Designing a nanobody against a Thermus sensory regulator

The target was a putative sensory transduction regulator from Thermus.

Target sequence: MTETWIQPLTREHVREILEGLDLKVLTDPDGDPMVILADERVKALAFAAFAVSPGQVLSYIAQVQGAPDWPEEEALRRVNAWNAERRWPRAFLRKGRIHLDYHWDLEEGIHPALLRSLLFNALAGTVHFLLWLEGLEA

Starting nanobody, numbered sequentially along the chain: QVQLVESGGGLVQAGGSLRLSCAASGSTSGIFLMGWYRQAPGKQRDFLAVISDSGDTFYADSVKGRFTISRDNAKNTAYLQMNSLKVEDTAVYYCAAFEIKPYPDEYWGQGTQVTVSS

Modelled complex:
């Protein structure tokens, strides 16, 4: 059985995958799916959303909540250390809040298996970041 | 701009209850999540709960079962019902509101003091 190539990507494709991962999927005002990522071992959590732009860019954007209140210099050092050692997601400080993101240009479509992998990698990478931030994972 | 005003804080004995309110005003059409945080003296600000504009909720483990977040979209107001209060719940409680896209802005209230006496 061959799965059908996805072109164009829709929010529903993303939502269906997220729901298949036993995540509570919220819908933002624009219709984009989002999830809250947490792990009981750490206080930090992430508000994470997937958006599909008109140009078929799939964007993953997460905002980290509950991280330690580091001075700006310390927060920048930590996000830089993550980025220097990891392929995804990208970490950065914006307006005093740590964010993660990861973006894919899908103008030419995507195989469903790859889409599932991209979504999983973004989510798993975010949970890894939360654990790493509090010293529970290398 | 979005302005958030908390109310309902005060003194309460351990085991008691309080209900906090957070009224949002200004350019509120972009607000998706409303939530509550707290900060005890000398501690970092802790996440407690959020609620979406459709009523979906998420709670920190430390307050599950004791605190309930709710929201009245017609009034642009979020509420935090706090039951079975403990001395450890003493803190300044802050309301927050979040726009999500493309990179979220966040708005904060000035805070309301909650003091739980033994």
């Amino acid at each position: 059985m061959t799965e059908t190539w996805i072109q164009p990507l829709t929010r529903e494709h993303v939502r269906e995958i997220l729901e298949g991962l036993d995540l509570k999927v919220l819908t933002d005002p624009d219709g984009d799916p989002m999830v809250i990522l947490a792990d009981e071992r750490v206080k930090a959590l992430a508000f994470a959303a997937f958006a599909v732009s008109p140009g078929q860019v799939l964007s993953y954007i997460a905002q980290v909540q509950g991280a330690p209140d580091w001075p700006e210099e310390e927060a920048l050092r930590r996000v830089n250390a993550w980025n220097a050692e990891r392929r995804w997601p990208r970490a950065f400080l914006r307006k005093g809040r740590i964010h993660l993101d990861y973006h894919w240009d899908l103008e030419e479509g995507i195989h469903p298996a790859l889409l599932r992998s991209l979504l999983f990698n973004a989510l798993a990478g975010t949970v890894h970041f939360l654990l790493w931030l509090e010293g529970l994972e290398a | 701009q979005v302005q958030l005003v908390e109310s309902g804080g005060g003194l309460v004995q351990a085991g008691g209850s309080l209900r906090l309110s957070c009224a949002a005003s200004g350019s509120t059409s972009g607000i998706f999540l409303m939530g509550w945080y707290r900060q005890a003296p000398g501690k970092q600000r802790d996440f407690l709960a959020v609620i979406s504009d459709s009523g979906d909720t998420f709670y920190a483990d430390s307050v599950k079962g004791r605190f309930t977040i709710s929201r009245d979209n017609a009034k642009n107001t979020a509420y935090l019902q706090m039951n079975s209060l403990k001395v450890e719940d003493t803190a300044v409680y802050y309301c927050a509101a979040f726009e999500i896209k493309p990179y979220p802005d966040e708005y904060w209230g000035q805070g309301t003091q909650v003091t739980v006496s033994s």

All structures and binding changes described here were computed, and none was measured in the lab.

In the first design, F32P + S52N was predicted to be affinity-neutral, so the starting sequence remained the template. Proline in CDR1 kept the phenylalanine's contacts with target P29 and M34 but lost T27 and D28. In CDR2, N52 reached target L26 and hydrogen-bonded to the T27 backbone, which may have offset the loss.

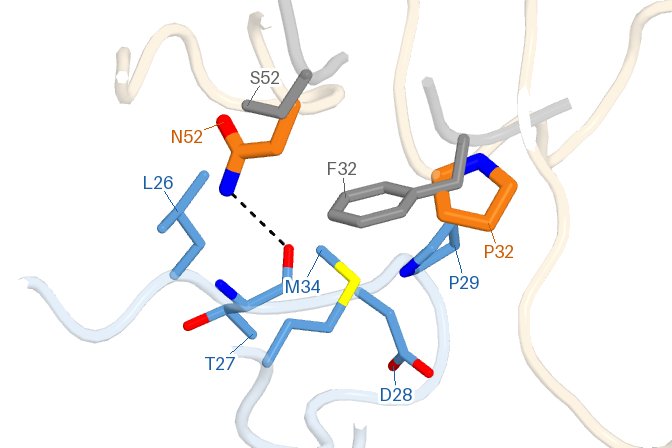
F32P + S52N with target L26, T27, D28, P29 and M34, showing old side chains in gray, new ones in orange and target residues in blue. Each close-up shows one of several predicted models, with close polar atoms joined by dashes; the discussion ignores those that don't recur across predictions.

With K101R + E106F in CDR3, the binder was predicted to bind less tightly, and the pair was dropped. R101 gained a salt bridge to target D30, while F106 traded the glutamate's bridge to target R97 for packing against F47, Q63 and Q65. Binder Y37 and F98 both lost target Q65, so the new ring may have displaced useful contacts.

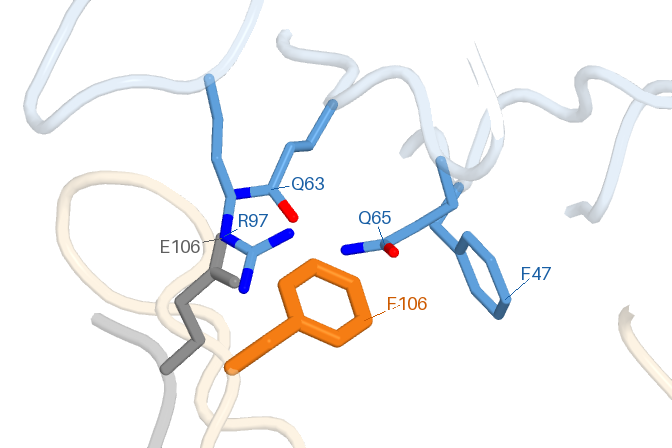
E106F with target F47, Q63, Q65 and R97.

D56L + E106D sent predicted binding far down against the template. L56 in CDR2 kept target L26 and added K24, and D106 still formed a salt bridge with target R97. These contacts do not explain so large a drop, and neither replacement was kept.

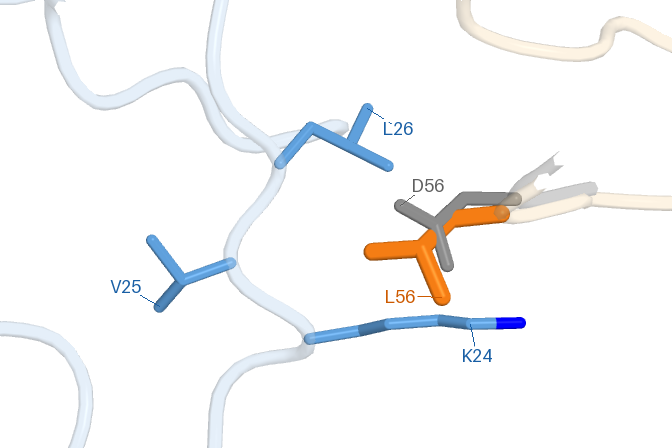
D56L with target K24, V25 and L26.

For V50L + D53G in CDR2, modelled binding held, leaving the template unchanged. Leucine lay against target F47 as valine had, and glycine gave up only glancing contact with target T27 and P29. A larger aliphatic side chain on the same aromatic partner brought no evident benefit in this pairing.

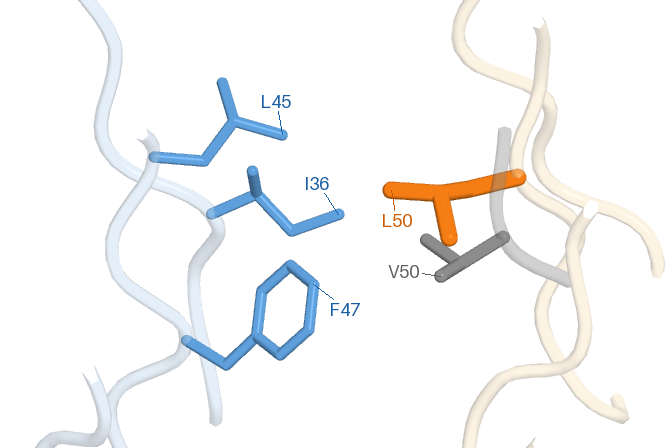
V50L with target I36, L45 and F47.

With P102K + E106Q applied, expected binding was reduced, and the template stayed. K102 settled against target I61, which proline had only grazed. Q106 hydrogen-bonded to target Q65 and still touched R97, but a neutral amide cannot form the salt bridge. Losing that charge pair plausibly hurt, although the earlier design containing D106 had kept it and still fared badly.

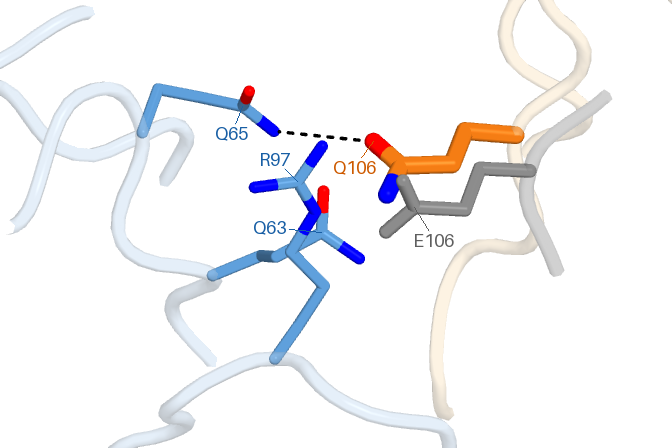
E106Q with target Q63, Q65 and R97.

Modelling D53N + Y103W suggested unchanged binding, and neither replacement was adopted. N53 made firmer contact with target P29. In CDR3, tryptophan stayed against target F92 and R94 but lost the tyrosine's contact with I61 and its hydrogen bonds to D101 and H103. Binder P104 picked up target I61 and binder E106 bonded to target Q65, perhaps compensating.

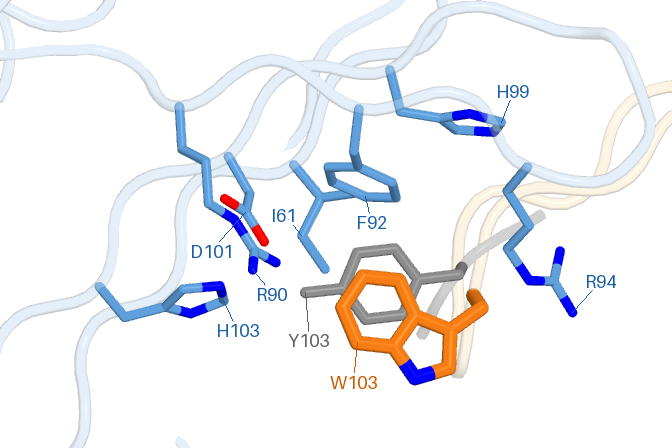
Y103W with target residues including I61, F92, R94, D101 and H103.

S54R alone was computed to be affinity-neutral, so the template kept its serine. That CDR2 serine had no steady partner, whereas arginine rested against target T27 without forming a salt bridge. An added contact did not automatically make a better design.

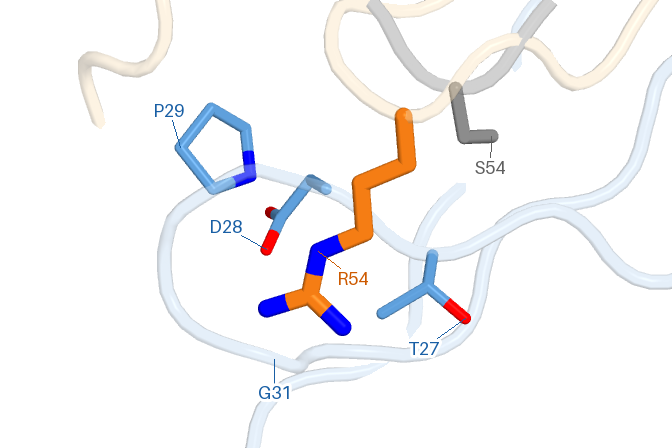
S54R with target T27, D28, P29 and G31.

With Y103W alone, the modelled binder appeared to bind just as tightly, and the template again stood. Of the tyrosine's target partners, tryptophan retained only R94. Binder I100 gained target A49, while binder D105 lost its bridge to target R94. This tolerance suggested that the tyrosine's hydrogen bonds were dispensable.

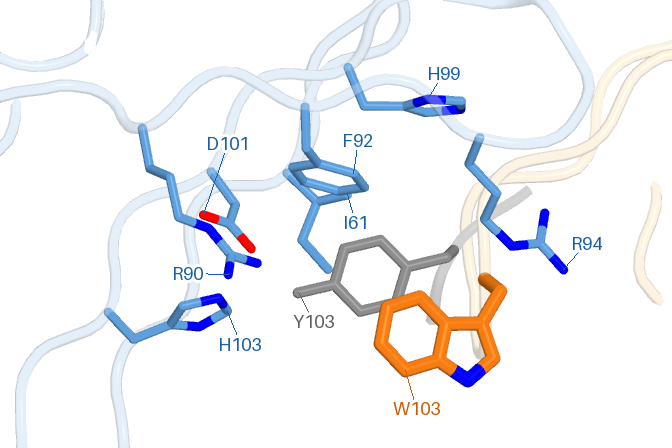
Y103W as a single replacement, with target residues including F92, R94, D101 and H103.

S54R + P104D moved predicted binding up, and this design became the template. R54 again lay against target T27. Where P104 had offered target R94 a backbone hydrogen bond, aspartate formed a salt bridge with it and also touched K95. Since S54R alone had been neutral, P104D probably supplied the gain, alone or in concert with R54. An acid is a natural match for this basic patch.

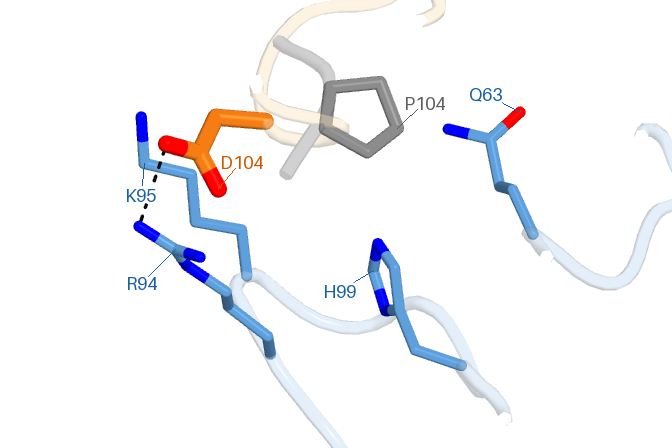
P104D with target Q63, R94, K95 and H99.

For S52T + F98V, computed binding worsened sharply, and both were discarded. T52 sat more firmly against target L26, but V98 in CDR3 kept only target F47 and no longer reached Q65. The salt bridges from binder D104 and D105 to target R94 and K95 also disappeared. Removing the ring may have unsettled CDR3, though S52T could share the blame.

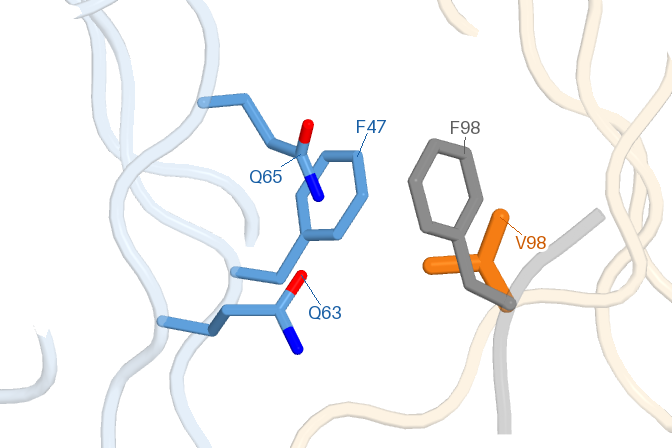
F98V with target F47, Q63 and Q65.

With D53S + F58P applied, predicted binding was greatly reduced, and the design was set aside. Previously, D53 had skimmed target T27 and P29, and F58 had covered target I36. The variant could not be placed reliably on the target, so its contacts are unknown. Proline removes both the aromatic ring and a backbone hydrogen-bond donor, which might have disrupted CDR2.

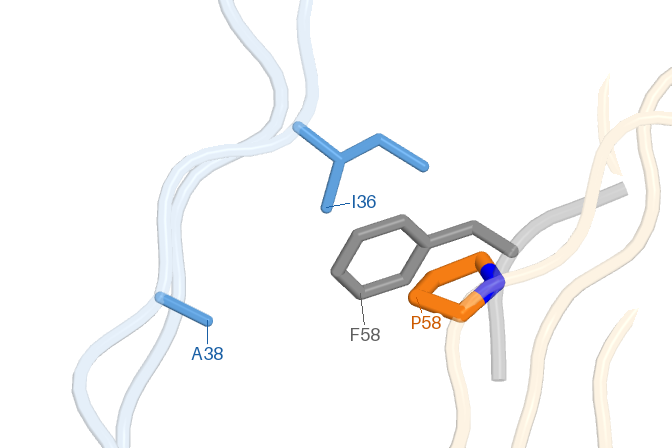
F58P with target I36 and A38.

Modelling F32L suggested much poorer binding, so phenylalanine stayed. Leucine still met target D28, P29 and M34 but lost T27, a small change for such a penalty. The flat ring may fit this surface better than a branched chain. It was not strictly required, however, since proline had been tolerated alongside S52N, which made its own bond to target T27.

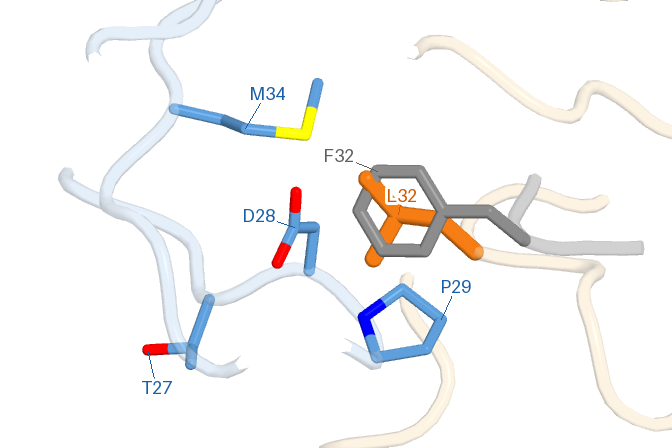
F32L with target T27, D28, P29 and M34.

Y103S was predicted to be affinity-enhancing and joined the template. The tyrosine had by now been contacting target I61, A62 and H99, whereas serine only brushed Q63 and R94. Its neighbour D104, however, gained contact with target Q63, a salt bridge to K95 and a backbone hydrogen bond to R97. Removing bulk probably let the loop seat that aspartate better.

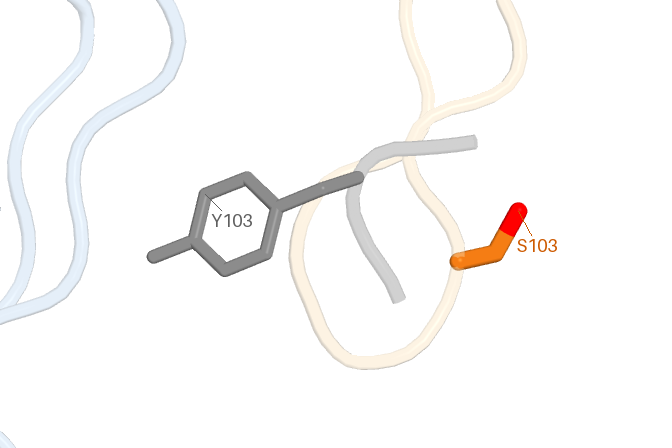
Y103S, with the old binder laid onto the new pose and no target residue close enough to draw.

With D56E + F98W, the binder was expected to bind about as tightly, and the template was retained. E56 kept target L26 and bonded to the T27 backbone. W98 preserved contact with target F47 and Q65 and added a hydrogen bond to Q65. Lost contacts at binder I100, K101 and D104 may have cancelled these gains.

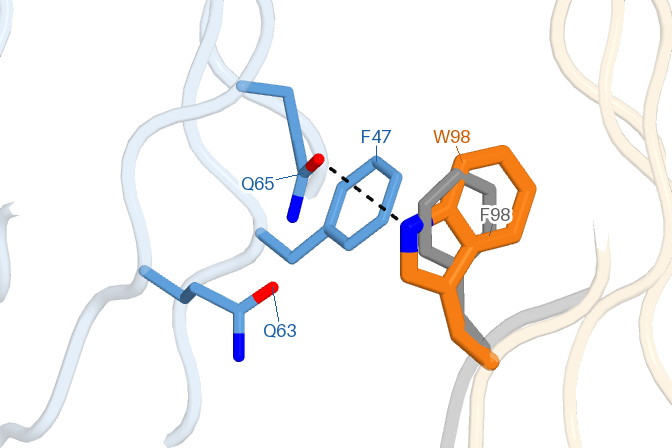
F98W with target F47, Q63 and Q65.

R54Y + S103D brought predicted binding down and was not carried forward. Tyrosine touched target T27 as arginine had, and D103 gained a salt bridge to target K95. Meanwhile, binder F32 lost target M34, binder K101 lost packing against target D32, and binder D104 lost target Q63. The new charge pair may have drawn the loop out of position, but neither replacement was tested alone.

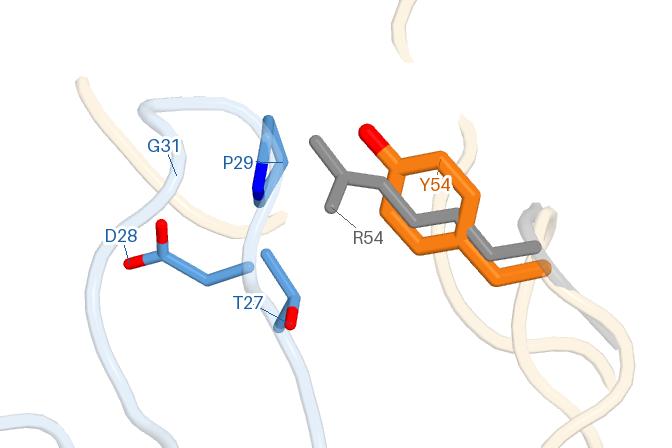
R54Y with target T27, D28, P29 and G31.

For P102R + D105N, modelled binding improved, and both entered the template. R102 exchanged the proline's backbone hydrogen bond with target R94 for a salt bridge to D30. N105 gave up the bridge to target K95 and had no steady partner. Binder K101 also gained contact with target D28. A more positive CDR3 plausibly suited this acidic target loop, though the credit cannot be divided between the replacements.

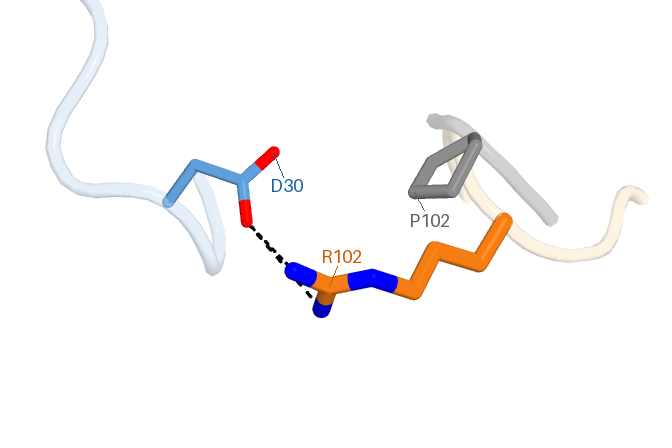
P102R with target D30.

The best design overall carried S54R + P102R + Y103S + P104D + D105N. It had a confidently modelled interface and was predicted to bind far better than the starting nanobody.

Final sequence: QVQLVESGGGLVQAGGSLRLSCAASGSTSGIFLMGWYRQAPGKQRDFLAVISDRGDTFYADSVKGRFTISRDNAKNTAYLQMNSLKVEDTAVYYCAAFEIKRSDNEYWGQGTQVTVSS

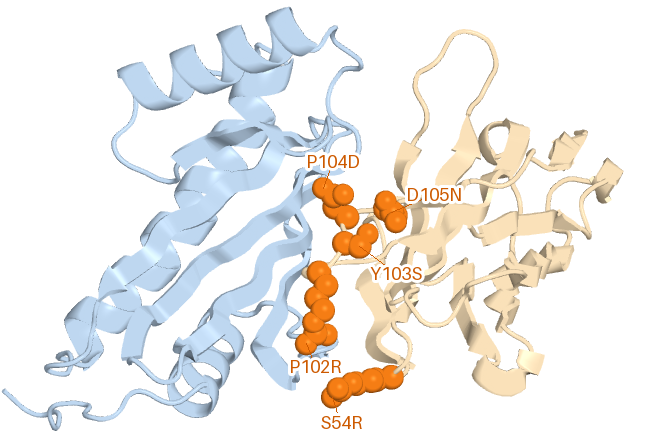
The final complex, with the target in pale blue, the binder in pale orange and side chains that differ from the start as orange spheres.

Against this target, the predictions favored a CDR3 with charges matched to separate patches. Basic K101 and R102 faced the target's acidic stretch of D28, D30 and D32, while acidic D104 and E106 paired with target R97. Between them, a small, neutral serine at 103 did better than tyrosine, and the acid at 105 could be spared alongside P102R.

They also favored hydrophobic support: binder F32 on target P29 and M34, binder F58 on target I36 and A38, and an aromatic residue at 98 on target F47 and Q65. In the final model, binder I100 added packing near target M34, and the framework contributed Y37, D46 and F47 against target Q65, K43 and L45, respectively, though none of these positions was varied.

The clearest replacement to avoid was leucine at 32. On the weaker evidence of paired replacements, the predictions also argued against shrinking F98, putting proline at 58, adding an acid at 103 or replacing E106, even with aspartate.